The binder, an antibody Fv, covers a stretch of β-strands on a NIL domain-containing protein, along with neighboring loops and the edges of helices. This surface mixes aromatic and aliphatic patches with clusters of charged side chains. All structures and outcomes described here are model predictions, and none comes from an experiment.

Target sequence: MRYEIRVEGHLSEALIEVFPELDHVTVPGQTLLFGYVVDEAHLYGLLARCQSLGLRILEMRQVPE

Starting design: VH: QVQLVQSGAEVKKPGSSVKVSCKASGGTFSSRVFSWVRQAPGQGLEWMGWIYSTEGTTNYAQKFQGRVIITADESSNTAYMELNSLKSEDTAVYYCAKKSFYLNSSGYPINVDGLAIWGQGTMVTVSS VL: DIVLTQTPLSLPVSLGDQASISCRSSQSPVHSNGVNSVHWYLQKPGQSPKLLIYKVSKRFSGVPDRFSGSGSGTDFTLKISRVEAEDLGVYFCSQYQEYERYTFGAGTKLELK

The predicted pose of the binder on its target:
């Protein structure tokens, strides 16, 4: 399953490194994290990482393969 | 494993445009970001831009801003690079490239943060 | 824009020599969240570039352990412990810049004396 997580702001490299399974792009005022999620536990783990880092999630969606 | 196959060589006149295609095929573990890199004969590598094909978001190198248009067709896994107002200095091999993923011991895909997958290159010659 | 300065531009060697290639970034580490995204490529004549080292020191799949990368801040190094004939070619460093722009060094040609 492929997911995209849209986060407010531009993430530092240190923050990007918390998500080694995701690729990223930066747009004005936002960071897009995207990649492959293997199961629901993986997805919840991604959410937990975002919350523990204080990231403001603007959108989380499943995207087509 | 993912392969990138580019369109064939082209000979162009100054002032014209060229559009090079790059089709990704095989494997499912690759980034949805296509990068374009060119290399003039005997010269180094020059990054031109990338596209995140899922959203169509692009980023262009400052040198090419206003002359390059990068597009993608998500349904065919193909990216395109169009370079306008060609000059003799644009004679080069044009590559597409992508990041890849590998599976760790737990079966999770891990992004290789570097351009691991390269097309074969497309020679574009601009001459009068 | 970030400038990557490679030295030397040409490195003549004998087979079995140790080789060392330097890459220096013009970007301050404080302002660049991409300094740890330094990568190294080898391009042999008539071929596409091939990834050797990513994220400063990580060897890509299939790359022999005679290749090692190191560095921090603005200074990065690629070392080859014993040069073999298949190692000849042009080595490029690259760096991720802010707003996900890539920059390449000018290249270092590893060639026989």
């Amino acid at each position: 399953m492929r997911y995209e997580i849209r986060v407010e702001g531009h993430l530092s490299e240190a923050l990007i490194e918390v998500f080694p399974e995701l690729d990223h792009v930066t747009v004005p005022g936002q960071t897009l994290l995207f990649g492959y999620v293997v199961d629901e536990a993986h997805l919840y783990g991604l959410l937990a990482r975002c919350q523990s880092l204080g990231l403001r999630i603007l959108e989380m969606r499943q995207v087509p393969e | 494993q993912v392969q990138l196959v580019q369109s064939g060589a082209e000979v162009k006149k100054p002032g014209s445009s060229v559009k090079v295609s790059c089709k990704a095929s095989g494997g499912t573990f690759s980034s949805r970001v296509f990068s374009w890199v060119r290399q003039a004969p005997g010269q180094g590598l020059e990054w031109m831009g990338w596209i995140y094909s899922t959203e169509g978001t692009t980023n262009y190198a400052q040198k090419f801003q206003g002359r390059v248009i990068i597009t993608a067709d998500e349904s065919s896994n193909t990216a395109y690079m169009e370079l306008n107002s060609l000059k003799s200095e644009d004679t080069a091999v044009y590559y597409c490239a992508k990041k890849s993923f590998y599976l760790n011991s737990s079966g999770y895909p891990i992004n290789v943060d570097g351009l691991a997958i390269w097309g074969q290159g497309t020679m574009v010659t601009v001459s009068s | 824009d970030i400038v990557l300065t490679q030295t030397p531009l040409s490195l003549p060697v004998s087979l079995g020599d140790q080789a060392s290639i330097s890459c220096r970034s013009s970007q301050s580490p404080v302002h660049s969240n991409g300094v740890n995204s330094v990568h190294w490529y080898l391009q042999k004549p008539g071929q596409s570039p091939k990834l050797l080292i990513y994220k400063v020191s990580k060897r890509f799949s299939g790359v022999p352990d005679r290749f090692s990368g190191s560095g921090s801040g603005t200074d990065f190094t690629l070392k080859i412990s014993r040069v073999e004939a298949e190692d000849l070619g042009v080595y490029f460093c690259s760096q991720y810049q802010e707003y996900e722009r890539y920059t390449f060094g000018a290249g270092t040609k590893l060639e026989l004396k």

Binder residues are marked HC (heavy chain) or LC (light chain), and unmarked residues belong to the target. Numbering runs sequentially along each chain, without an antibody scheme. Each candidate carries one swap and is compared with the best design so far.

LC Tyr96→Asn, in CDR-L3, is disfavored by the calculation. The tyrosine has no consistent target contact in the starting design, yet the variant cannot be placed with confidence. The contacts do not explain this, although the ring may help shape the loop.

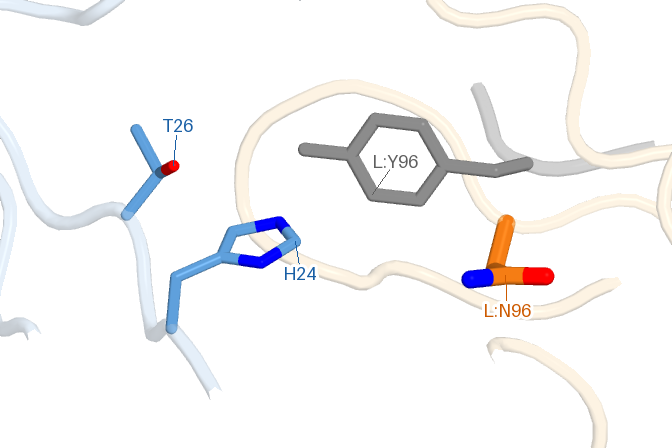
LC Tyr96→Asn is shown with His24 and Thr26, with the old side chain in gray, the new one in orange and target residues in blue. In every panel, a dashed line is a polar contact in that particular model; the discussion ignores those that don't recur across predictions.

HC Glu55→Met, in CDR-H2, is predicted to be highly damaging. The glutamate forms salt bridges with Arg6 and Arg61, while lying against the like-charged Glu4. With methionine, no reliable binding mode emerges, plausibly because a neutral side chain cannot pair with these charges.

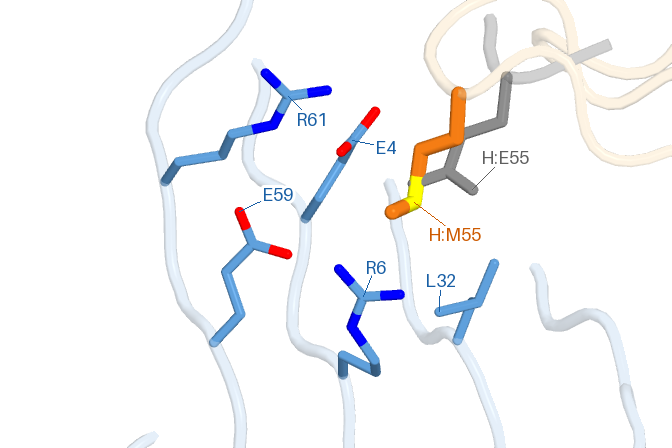
HC Glu55→Met is shown with Glu4, Arg6, Leu32, Glu59 and Arg61.

HC Tyr52→Arg, also in CDR-H2, comes out far behind in the prediction. The tyrosine hydrogen-bonds to Glu4 and rests against Glu4, Val25, Leu32 and Phe34. Arginine could in principle pair with Glu4, but its charge probably suits this largely hydrophobic patch poorly, and the variant's placement is uncertain.

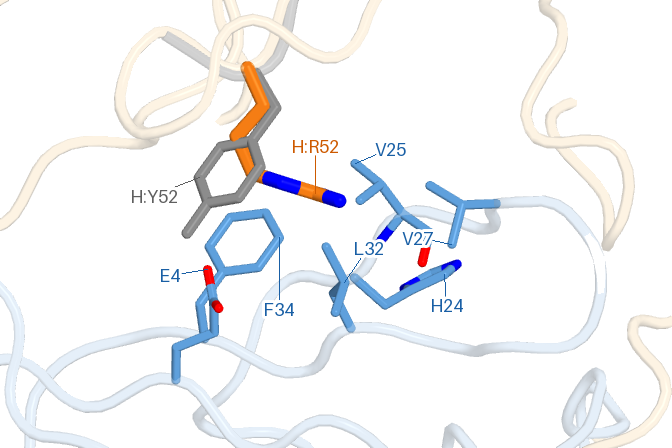
HC Tyr52→Arg, overlaid on the earlier pose, is shown with Glu4, His24, Val25, Val27, Leu32 and Phe34.

HC Glu55→Arg is predicted to be advantageous. The salt bridges switch from Arg6 and Arg61 to Glu4 and Glu59, and the longer side chain adds packing against Leu32. Arg6 and Arg61 are now like-charged neighbors, but relieving the repulsion with Glu4 and reaching Leu32 may outweigh that cost. This candidate becomes the best design so far.

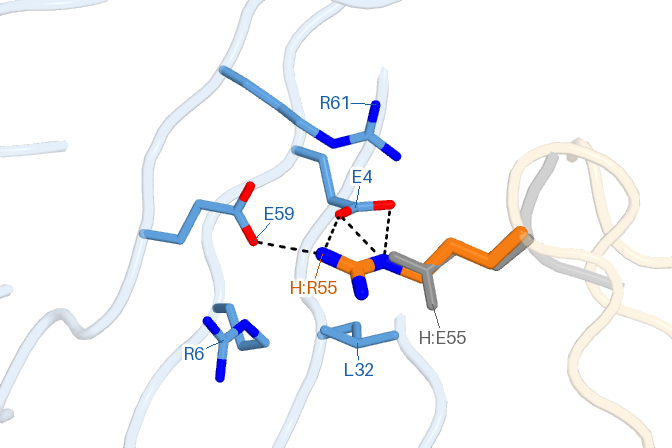
HC Glu55→Arg is shown with Glu4, Arg6, Leu32, Glu59 and Arg61.

HC Asn111→Val, in CDR-H3, is strongly favored by the calculation. Both residues make a backbone-to-backbone hydrogen bond with Pro20. Valine gives up the asparagine's hydrogen bond to the Leu22 backbone and instead packs against Leu22 and Asp23, while HC Ile110 regains a contact with Glu21. A compact nonpolar group seems to seat the loop better here. The swap is carried forward alongside HC Arg55.

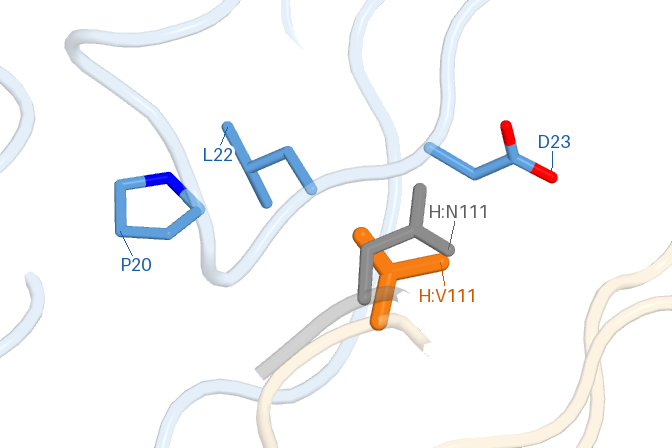
HC Asn111→Val is shown with Pro20, Leu22 and Asp23.

LC His31→Asp, in CDR-L1, is predicted to be very damaging. The histidine makes no lasting contact, so no lost interaction accounts for the failure to find a dependable pose. One possibility is that the added negative charge is unwelcome in a loop that lies near Glu13.

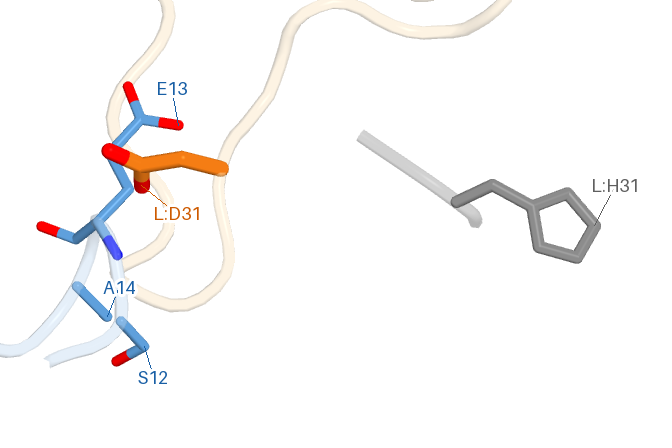
LC His31→Asp, overlaid on the earlier pose, is shown with Ser12, Glu13 and Ala14.

HC Phe29→Ser, in CDR-H1, falls far behind in the prediction. The phenylalanine lies against Tyr36, whereas the serine meets Val25 in a shifted pose. HC Ser30, HC Phe101 and HC Pro109 also lose their contacts with Tyr36, suggesting that the ring anchors a whole group of interactions.

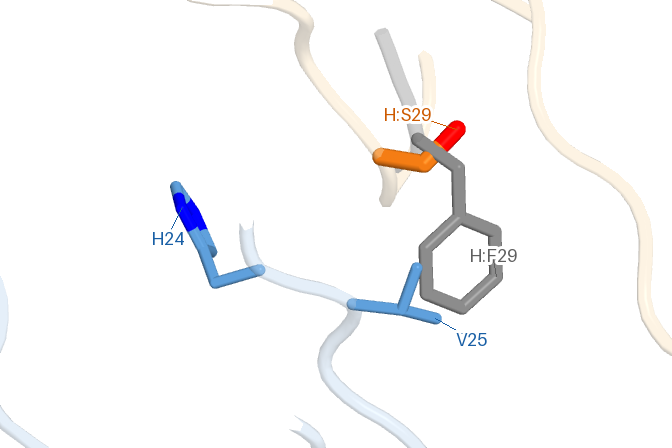
HC Phe29→Ser is shown with His24 and Val25, with the old binder overlaid on the new pose.

LC Gly34→Ala, in CDR-L1, is strongly disfavored by the calculation. The glycine only grazes Glu13, yet adding a methyl group leaves the binder without a reliable placement. So faint a contact explains little; the loop may need a backbone conformation that glycine adopts more easily.

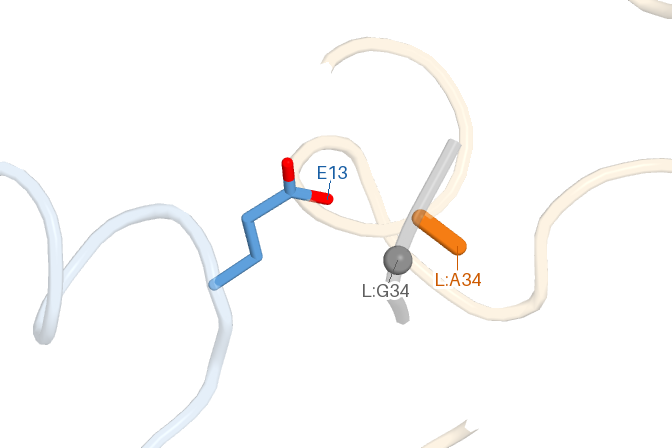
LC Gly34→Ala, overlaid on the earlier pose, is shown with Glu13.

HC Arg55→Tyr is predicted to be highly damaging. The tyrosine hydrogen-bonds to Glu4, Arg6 and Arg61 and packs against all three and Leu32, but the salt bridges to Glu4 and Glu59 are gone. LC Glu100 also loses a hydrogen bond to His24. Glutamate and arginine both fare better here than methionine or tyrosine, which suggests that ion pairing matters more than broad contact.

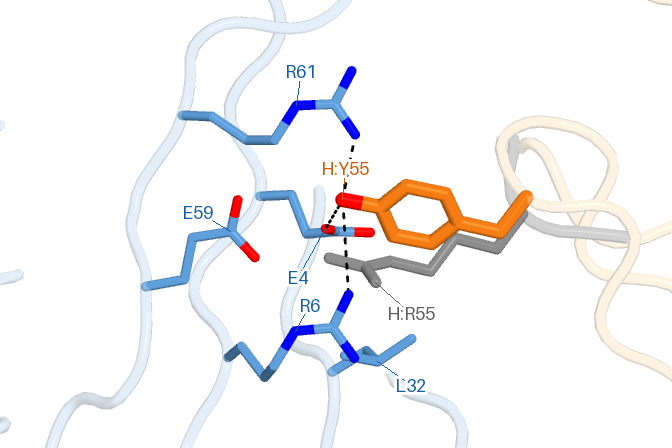
HC Arg55→Tyr is shown with Glu4, Arg6, Leu32, Glu59 and Arg61.

HC Tyr52→Val comes out far behind in the prediction, with no trustworthy pose. Valine is hydrophobic, but it cannot hydrogen-bond to Glu4 and is probably too short to span Val25, Leu32 and Phe34. Taken with the arginine result, this suggests that the site needs tyrosine's combination of ring and hydroxyl.

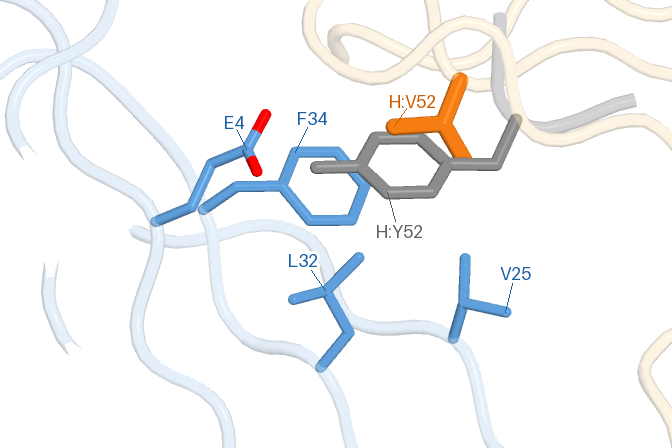
HC Tyr52→Val is shown with Glu4, Val25, Leu32 and Phe34.

HC Pro109→Val, in CDR-H3, is heavily disfavored by the calculation. The proline nestles against Tyr36 and Val38, and the valine variant cannot be positioned confidently. Since both are small and nonpolar, proline's ring shape or its restraint on the backbone is likely what counts.

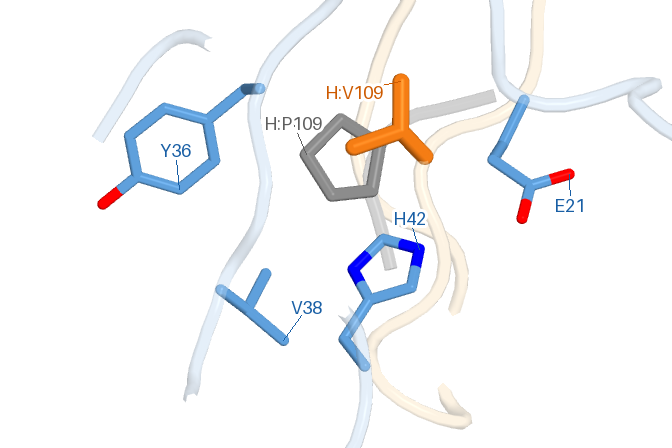
HC Pro109→Val is shown with Glu21, Tyr36, Val38 and His42.

HC Ser31→Thr, in CDR-H1, is predicted to be very damaging. The serine hydrogen-bonds to Asp23, whereas the threonine lies against Glu17, and the backbone hydrogen bond from HC Thr28 to Tyr36 disappears. Although the hydroxyl is retained, there may be no room for an extra methyl group in the original arrangement.

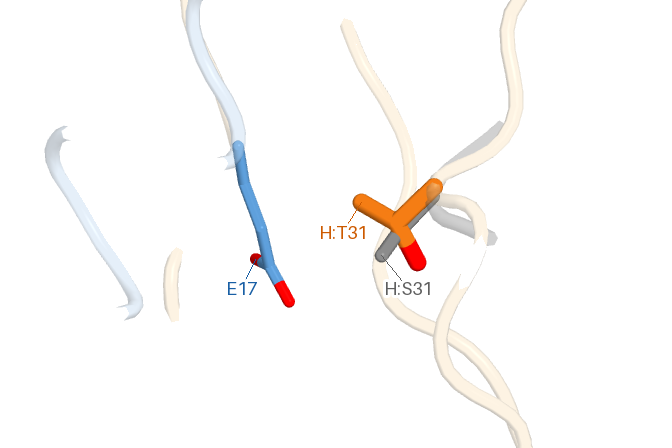
HC Ser31→Thr is shown with Glu17, with the old binder overlaid on the new pose.

HC Leu103→Arg, in CDR-H3, comes out ahead in the prediction. The leucine has no persistent contact and the arginine merely brushes Val38, so direct contacts do not explain the gain. Elsewhere, the framework residue HC Glu74 forms a salt bridge with Arg2, and LC Tyr99 packs against Val27 and Pro28, so the effect may be indirect. This swap joins the other two in the best design so far.

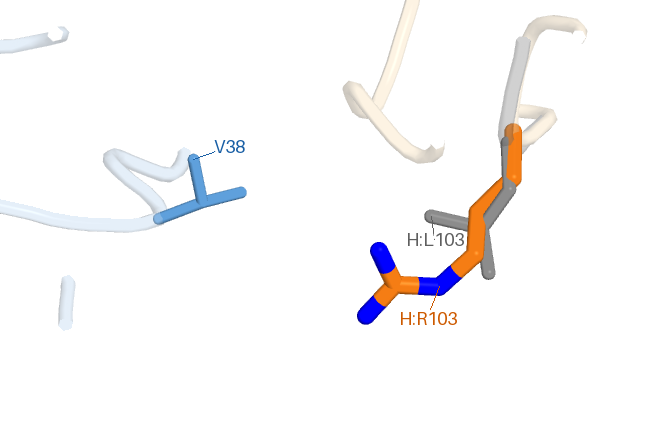
HC Leu103→Arg is shown with Val38.

HC Arg103→Trp is disfavored by the calculation. Tryptophan touches Val38 just as lightly. HC Arg32 gains a hydrogen bond to the Pro64 backbone, but the HC Glu74 salt bridge is lost, as are the backbone hydrogen bonds from HC Thr28 and HC Ser30 to Tyr36. With leucine and tryptophan both behind arginine, this probably exposed position may prefer a polar side chain.

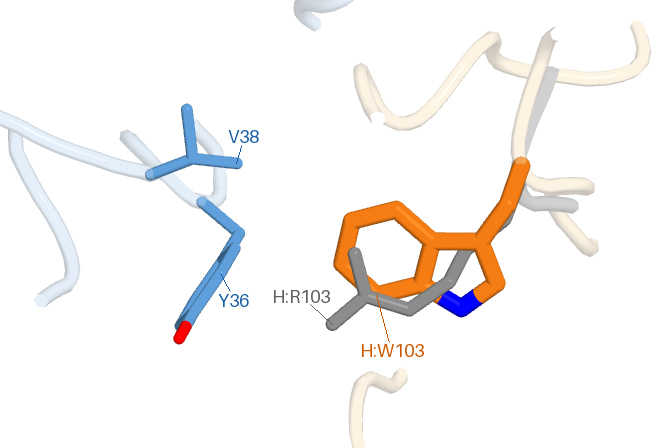
HC Arg103→Trp is shown with Tyr36 and Val38.

HC Val111→Ala is predicted to be highly damaging. Alanine keeps the backbone hydrogen bond with Pro20 but loses the packing against Leu22 and Asp23. This supports the inference that valine's advantage comes from filling that space.

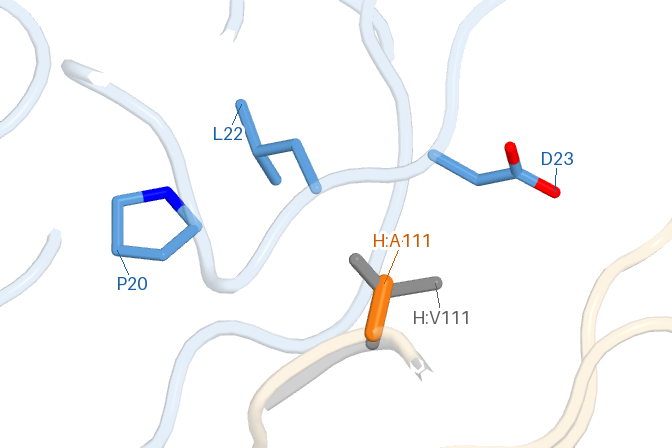
HC Val111→Ala is shown with Pro20, Leu22 and Asp23.

The best design overall combines HC Glu55→Arg, HC Asn111→Val and HC Leu103→Arg. It comes out far ahead of the starting design in the prediction, and its interface is modeled with confidence.

Final design: VH: QVQLVQSGAEVKKPGSSVKVSCKASGGTFSSRVFSWVRQAPGQGLEWMGWIYSTRGTTNYAQKFQGRVIITADESSNTAYMELNSLKSEDTAVYYCAKKSFYRNSSGYPIVVDGLAIWGQGTMVTVSS VL: DIVLTQTPLSLPVSLGDQASISCRSSQSPVHSNGVNSVHWYLQKPGQSPKLLIYKVSKRFSGVPDRFSGSGSGTDFTLKISRVEAEDLGVYFCSQYQEYERYTFGAGTKLELK

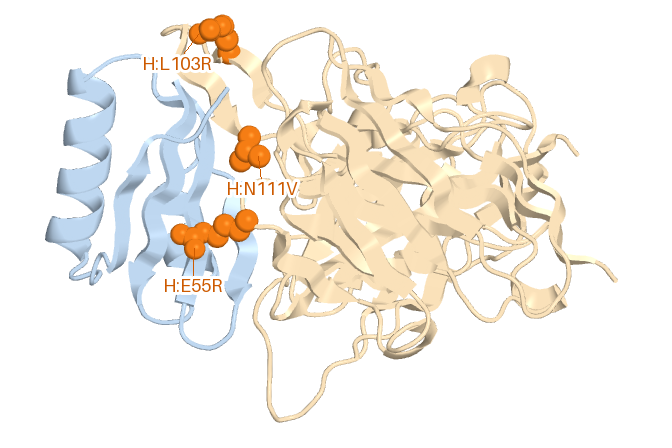
The final complex is shown with the target in pale blue, the binder in pale orange and the changed side chains as orange spheres.

Against this target, the predictions favor an interface held by closely fitted packing and paired charges. HC Phe29 and HC Pro109 enclose Tyr36, HC Tyr52 covers Val25, Leu32 and Phe34 while bonding to Glu4, and HC Val111 fills the space beside Leu22 and Asp23. They favor a small hydroxyl side chain at HC position 31 for Asp23, and a charged one at HC position 55, preferably arginine to pair with Glu4 and Glu59. At the periphery, arginine is preferred to hydrophobic residues at HC position 103. The calculation argues against shrinking the packing residues, placing a charge at HC position 52, neutralizing HC position 55 or enlarging HC Ser31. It also favors keeping LC His31, LC Gly34 and LC Tyr96, where swaps are costly even though these residues have little or no target contact in the designs in which they are tested.